# A nanobody against bacterial acylphosphatase

Target, a bacterial acylphosphatase: MISAHILLGGIVQGVGFRWFVRREADRLGLTGTVKNLADGSVEIHVEGEREVIDDFVELLKVGNGFSRVDSCRLNLSDDLRGYKEFKILLTGY

Starting nanobody, numbered sequentially like the target: EVQLVESGGGVVQPGGSLRLSCVASRIDISSSAMAWYRQTPGNQRDWLATITRSGRIFYADSVKGRFTVSRDNAKNTVYLQMNSLRPEDTALYYCRDVNNNYWGQGTLVTVSS

A model of the two together, with the target as the first chain:
């Protein structure tokens, strides 16, 4: 169990991407959050096994057919928040 | 320079099979997800299948049960086995190194009687 902080840039807002992220996280048994940031990027906090998180990032880079990921920043940590599910955070961009 | 080279395309009758190969050079695909796409004239590339570096496999609904992706890291190669081919599978087929965003030139598959 590790945590990851992921920042994705490109065409990732307004294209159904946050719902795609949640669906992939749920499929892989990952917990955490996703939200849009004001600068147009998407921020993800996710917890799970390292191998599964690596697969998750790869799937996000493939995208949903409407998104384009141009940049990805990934920071890993052993510091767990203890998320119980994967949620879309709906408070602003 | 990095190259992905697809091969194995050709003309086949409906119901037939083909096996595509994608050979990578000057990168090591063992650290990447590899994916297959196809494209018809005037359309965007359609995603078909992904094999992650850990070996998890995902398919588009349109090819599930007919296509099988696999990889041989020792040969730096990814494969697409295509069975039960249909005329609508006619397209230019591309492989992609997802992590590094490299694309091959494509191999043409024509399904026609």
């Amino acid at each position: 169990m590790i945590s990851a902080h992921i920042l994705l840039g490109g065409i990732v807002q307004g294209v159904g991407f946050r719902w795609f992220v949640r669906r992939e996280a749920d499929r892989l048994g990952l917990t955490g959050t996703v939200k849009n940031l004001a600068d147009g990027s998407v921020e993800i906090h996710v917890e799970g096994e390292r191998e599964v998180i690596d697969d998750f990032v790869e799937l996000l880079k493939v995208g949903n057919g409407f998104s384009r990921v141009d940049s990805c920043r990934l920071n890993l940590s052993d510091d767990l928040r203890g998320y119980k599910e994967f949620k879309i955070l709906l408070t602003g961009y | 320079e990095v190259q992905l080279v697809e091969s194995g395309g050709g003309v086949v009758q409906p119901g037939g099979s083909l096996r595509l190969s994608c050979v990578a050079s000057r990168i090591d695909i063992s650290s990447s997800a590899m994916a297959w796409y196809r494209q018809t004239p005037g359309n965007q590339r359609d995603w078909l299948a992904t094999i992650t570096r850990s070996g998890r496999i995902f398919y588009a609904d349109s090819v599930k049960g007919r296509f099988t992706v696999s990889r041989d890291n020792a040969k730096n190669t990814v494969y697409l086995q295509m069975n039960s081919l249909r005329p609508e599978d006619t397209a230019l087929y591309y492989c992609r190194d997802v992590n590094n965003n490299y694309w091959g030139q494509g191999t043409l598959v024509t399904v026609s009687s």

All structures and outcomes here are computed, not measured, with each sequence change judged from a modelled interface.

## CDR2 and the neighbouring loops

Step 1. Which binds more strongly, the starting nanobody or a variant with A to G at position 33, S to R at 54 and R to K at 96?

Prediction: The starting nanobody, by far; it remains the parent sequence, the best design so far. Its A33 rests against target E58, and its S54 hydrogen-bonds to target D55. The variant has no reliable pose, and no single swap can be blamed.

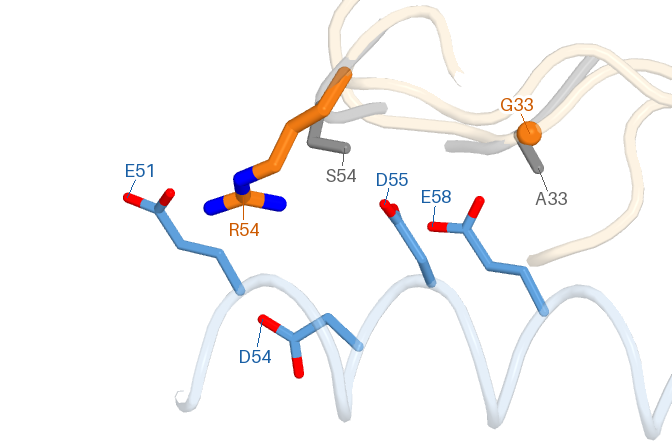
Swaps at 33 and 54 near target E51, D54, D55 and E58, with old side chains gray, new ones orange and target residues blue. Dashes in these pictures mark polar contacts in a single prediction; the text follows the consensus of the predictions, so the two can differ.

Step 2. Would S to T at position 54 improve the design?

Prediction: No, a large setback. Serine fits against target E51 and D55, whereas threonine yields no dependable placement. The hydroxyl survives, so branching near the backbone may be the trouble.

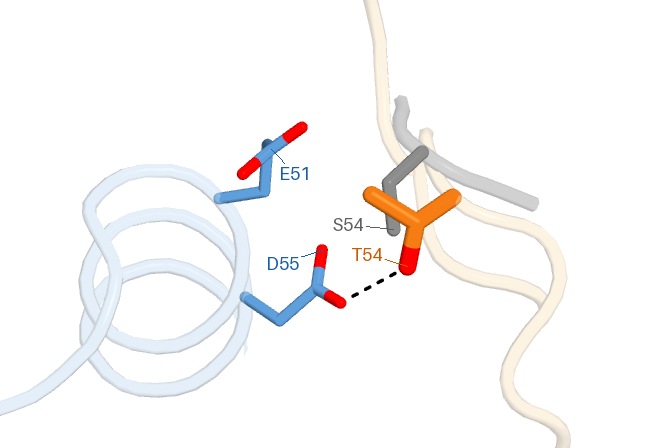
S to T at 54, beside target E51 and D55.

Step 3. Is binding enhanced by T to S at position 50, F to Y at 58 and R to G at 96?

Prediction: No, greatly diminished. Binder F58 lies against target R27 and L59, while the other two residues only graze the target. The variant cannot be placed confidently, leaving the cause unresolved.

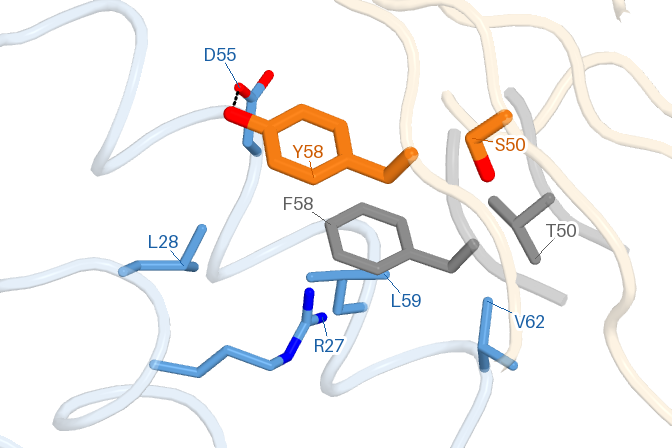
Swaps at 50 and 58, near target R27, L59 and V62.

Step 4. Should affinity rise with S to H at position 54, R to Y at 56 and V to Q at 98?

Prediction: No, a steep fall is expected, with no trustworthy pose. Binder R56 can no longer form its salt bridge to target D55, and a polar glutamine replaces the valine against target K61 and V62. Any of the three swaps could be responsible.

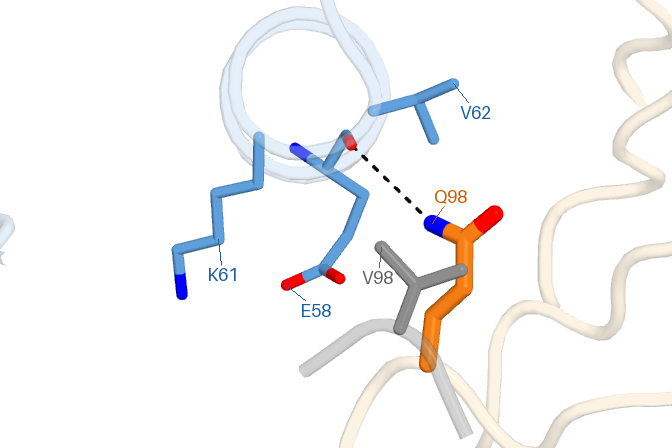
V to Q at 98, near target K61 and V62.

Step 5. Suppose we make S to R at position 54, F to I at 58 and R to K at 96. Is the binder poorer?

Prediction: No, better, and this becomes the parent sequence. Binder R54 forms salt bridges with target D54 and D55, a good match for this acidic patch. Binder I58 trades target R27 for F20 and E24 while keeping L59, and K96 makes no lasting contact.

Elsewhere, binder W47 gains target N64 and G65 and binder T50 settles onto L59, while CDR3 loses its hold on target K61 and most contact with E58. The three swaps share the credit.

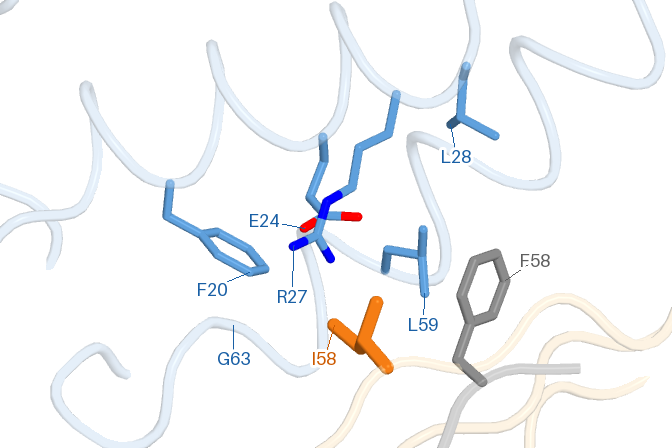
F to I at 58, among target F20, E24, R27 and L59.

## Binder positions 50 to 58 and their surroundings

Step 6. Where does T to E at position 50 stand against the parent sequence?

Prediction: Far behind, without a credible pose. Threonine sits on target L59 and V62. Glutamate probably pays for burying a charge on that hydrophobic surface, close to the acidic target E58.

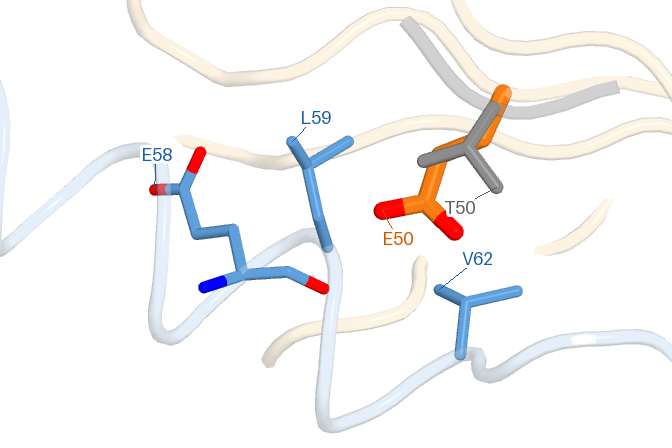
T to E at 50, overlaid on the earlier pose near target E58, L59 and V62.

Step 7. Which binds more strongly, the parent sequence or a variant with T to K at position 52, R to H at 53 and N to S at 99?

Prediction: The parent, by a wide margin. Its T52 hydrogen-bonds to target D55, and its R53 holds target E58 by a salt bridge and a backbone hydrogen bond. The variant's placement is uncertain; lysine may crowd the site, and histidine largely gives up the charge.

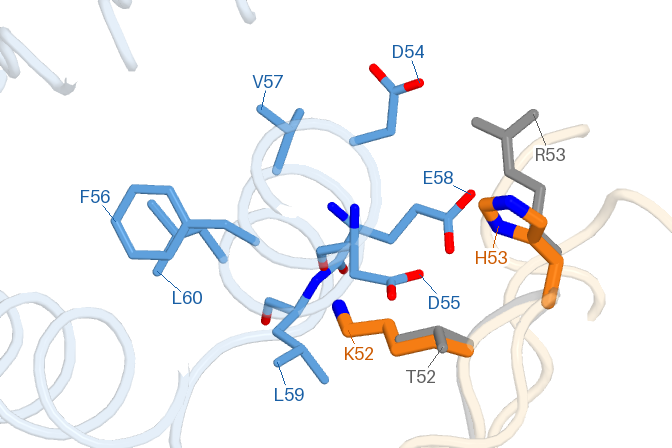
Swaps at 52 and 53, overlaid on the earlier pose near target D55, E58 and L59.

Step 8. Would returning from I to F at position 58 improve the design?

Prediction: No, a major setback. Isoleucine nestles against target F20, E24 and L59, and restoring the ring leaves no reliable pose. Phenylalanine was tolerated at the start, so its fit seems to depend on the other swaps. This also suggests that I58 matters to the gain in step 5.

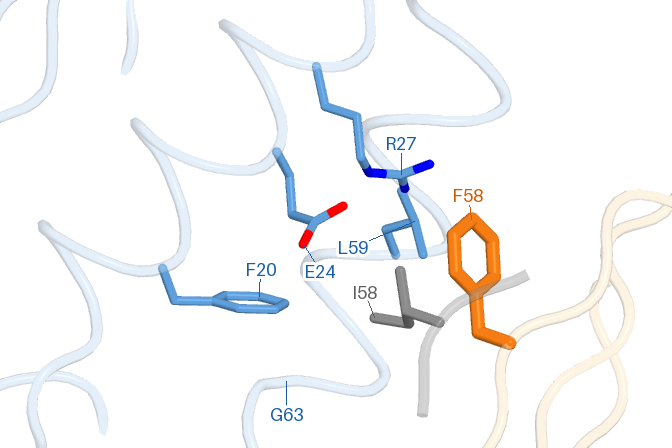
I to F at 58, near target F20, E24 and L59.

Step 9. Is binding enhanced by T to D at position 50, T to V at 52 and R to H at 54?

Prediction: No, sharply diminished, with no convincing pose. Aspartate brings charge toward target L59 and V62, valine lacks the hydroxyl for target D55, and histidine is a weak substitute in salt bridges. Each is a plausible cost.

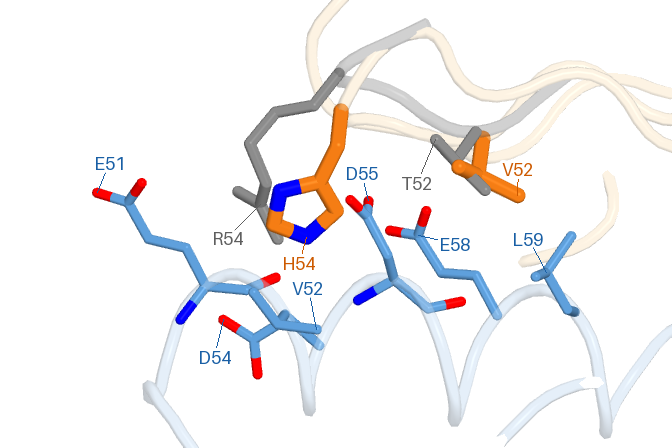
Swaps at 52 and 54, overlaid on the earlier pose near target D54, D55 and E58.

Step 10. Should affinity rise with S to K at position 31, I to H at 58 and N to S at 99?

Prediction: No, a large drop is expected, and the pose is uncertain. Binder S31 and N99 make little or no contact, so suspicion falls on the polar ring replacing isoleucine against target F20 and L59, though that swap is not isolated.

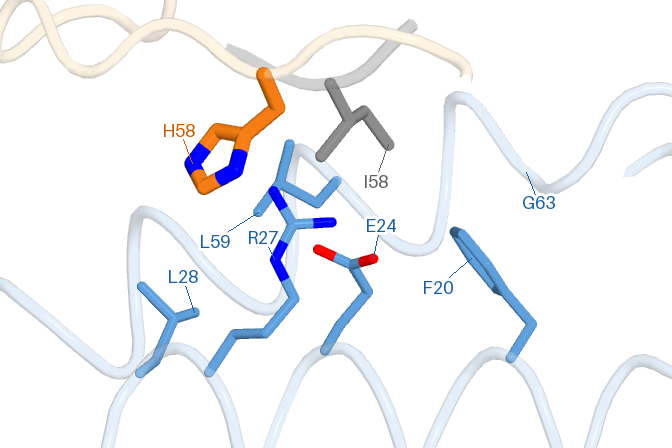
I to H at 58, near target F20, E24 and L59.

Step 11. Suppose we make R to K at position 54. Is the binder poorer?

Prediction: Yes, much poorer, with no dependable placement. Positive charge alone is evidently insufficient. Arginine's broad guanidinium group may span target D54 and D55 in a way lysine's single amine cannot.

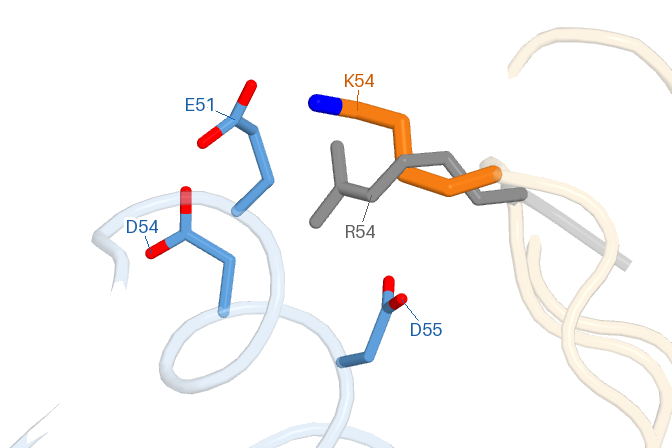
R to K at 54, near target E51, D54 and D55.

Step 12. Where does a variant with R to K at position 53, R to P at 54 and R to L at 56 stand?

Prediction: Far behind the parent sequence. The three arginines pair with target D54, D55 and E58, and without them no trustworthy pose emerges. Proline may also distort the loop.

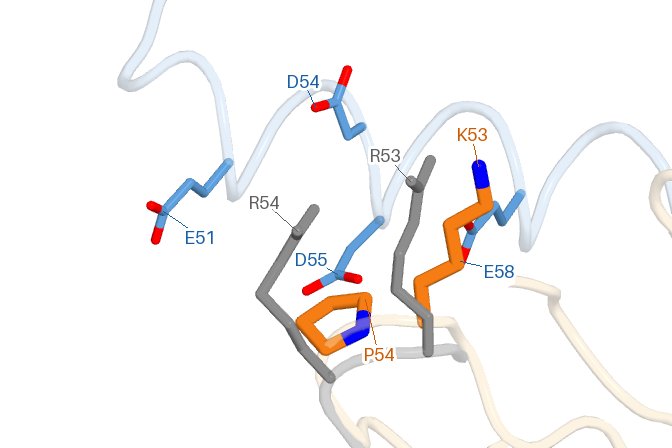
Swaps at 53 and 54, overlaid on the earlier pose near target D54, D55 and E58.

Step 13. Which binds more strongly, the parent sequence or a variant with R to A at position 54, R to N at 56 and I to V at 58?

Prediction: The parent, though the gap is smaller this time. Binder A54 only brushes target D55, N56 offers it a hydrogen bond in place of a salt bridge, and the shorter V58 no longer reaches target F20. Both charge pairing and packing are thinner.

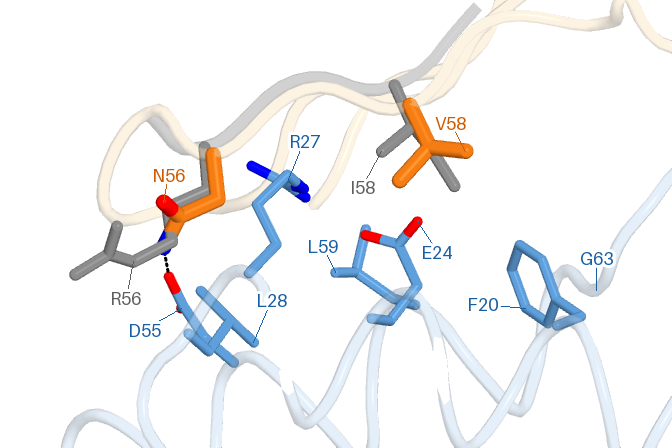
Swaps at 56 and 58, near target F20, L28, D55 and L59.

## CDR1, CDR3 and the flanks of CDR2

Step 14. Would V to I at position 98 improve the design?

Prediction: No, a setback. Both side chains rest on target V62, so the contacts do not explain the loss.

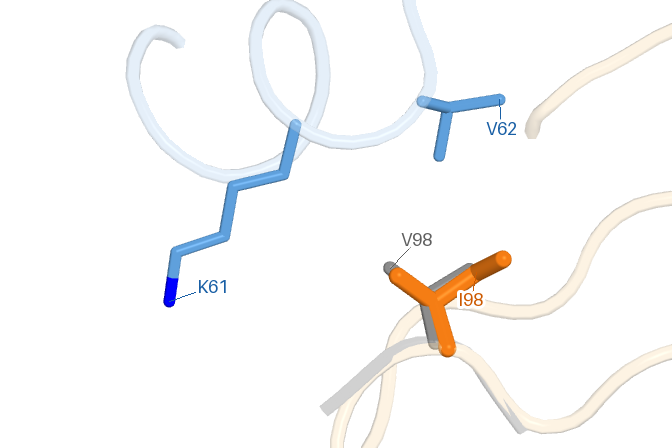
V to I at 98, near target K61 and V62.

Step 15. Is binding enhanced by A to P at position 33, R to Y at 56 and N to I at 99?

Prediction: Yes, enhanced, and all three carry forward in the new parent sequence. Binder Y56 gives up the salt bridge but lies against target L28, D55 and now L59, and an aromatic ring suits those leucines. Binder P33 keeps alanine's contact with target E58, while I99 has no persistent partner. Tyrosine is the likeliest contributor, but is not tested alone.

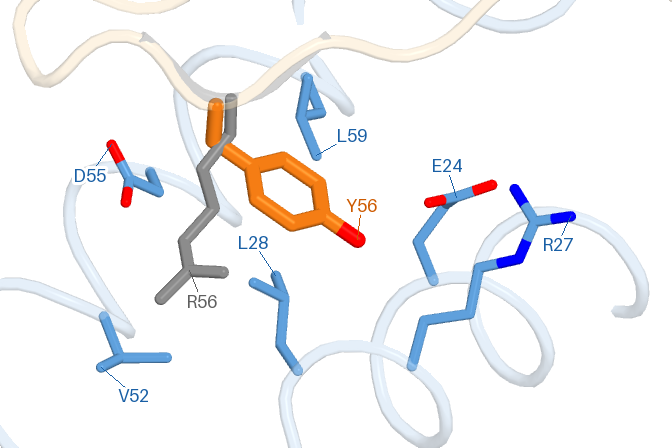
R to Y at 56, near target L28, D55 and L59.

Step 16. Should affinity rise with S to N at position 31?

Prediction: No, little change is expected, and serine stays. Neither residue makes steady contact with the target.

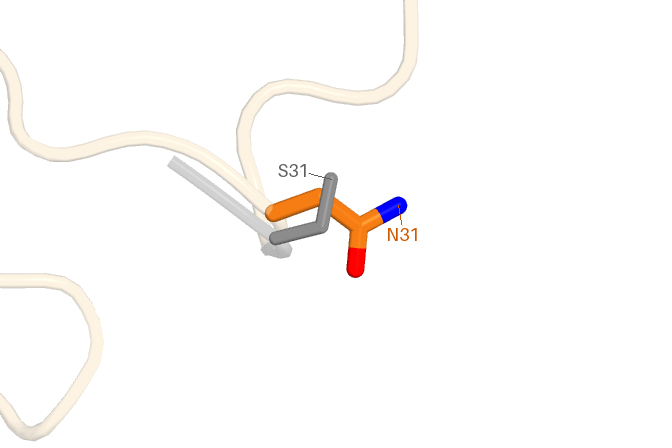
S to N at 31, with no target residue close enough to draw.

Step 17. Suppose we make T to I at position 50, R to E at 53 and Y to F at 56. Is the binder poorer?

Prediction: Yes, far poorer, and it docks differently. Binder E53 pairs with target R23 and R27, uncomfortably near target E24. Binder F56 moves to target V62, N64 and G65, and I50 keeps only L59. Reversing the charge that faced target E58 may drive the shift, and the new salt bridges do not compensate.

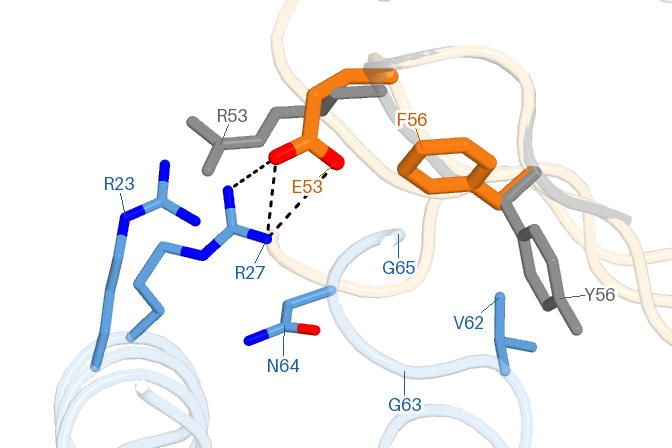
Swaps at 53 and 56, with the old binder overlaid on the variant's pose near target R23, R27 and V62.

Step 18. Where does P to G at position 33 stand against the parent sequence?

Prediction: Ahead, and the swap is kept. Proline only leans on target E58, whereas glycine, which has the backbone NH that proline lacks, hydrogen-bonds to it. Binder A35 gains target V62, binder I99 reaches E58 as T52 leaves it, and binder K64 no longer crowds the like-charged target R27. Glycine here was part of the setback in step 1, so context matters.

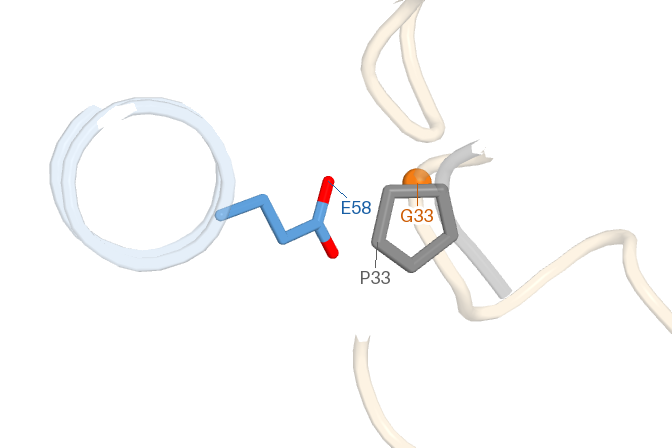
P to G at 33, beside target E58.

## The whole interface

The best design overall combines steps 5, 15 and 18, and is predicted to bind far better than the start, with a confident interface.

Final nanobody: EVQLVESGGGVVQPGGSLRLSCVASRIDISSSGMAWYRQTPGNQRDWLATITRRGYIIYADSVKGRFTVSRDNAKNTVYLQMNSLRPEDTALYYCKDVINNYWGQGTLVTVSS

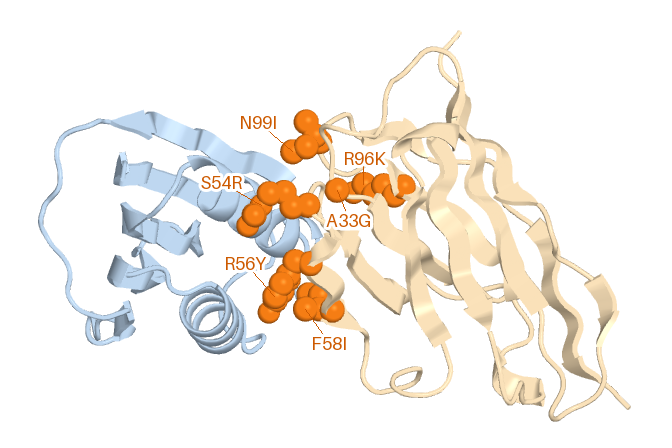
The final complex, target pale blue and binder pale orange, with side chains that differ from the start as orange spheres.

The predictions favor a CDR2 that answers the target's acidic D54, D55 and E58, with arginines at binder positions 53 and 54 and threonine's hydroxyl at 52. Glycine at binder position 33 adds a backbone hydrogen bond to target E58.

Beside that patch, target F20, L28, L59 and V62 call for uncharged, well-fitted side chains: binder W47, T50, I58, V98 and Y56, which in the final model also hydrogen-bonds to target E24 and R27.

The predictions disfavor acidic residues at binder position 50, lysine or threonine at 54, a ring at 58 once R54 and K96 are present, and isoleucine at 98. Every variant lacking R53 also fares badly, though always alongside other swaps.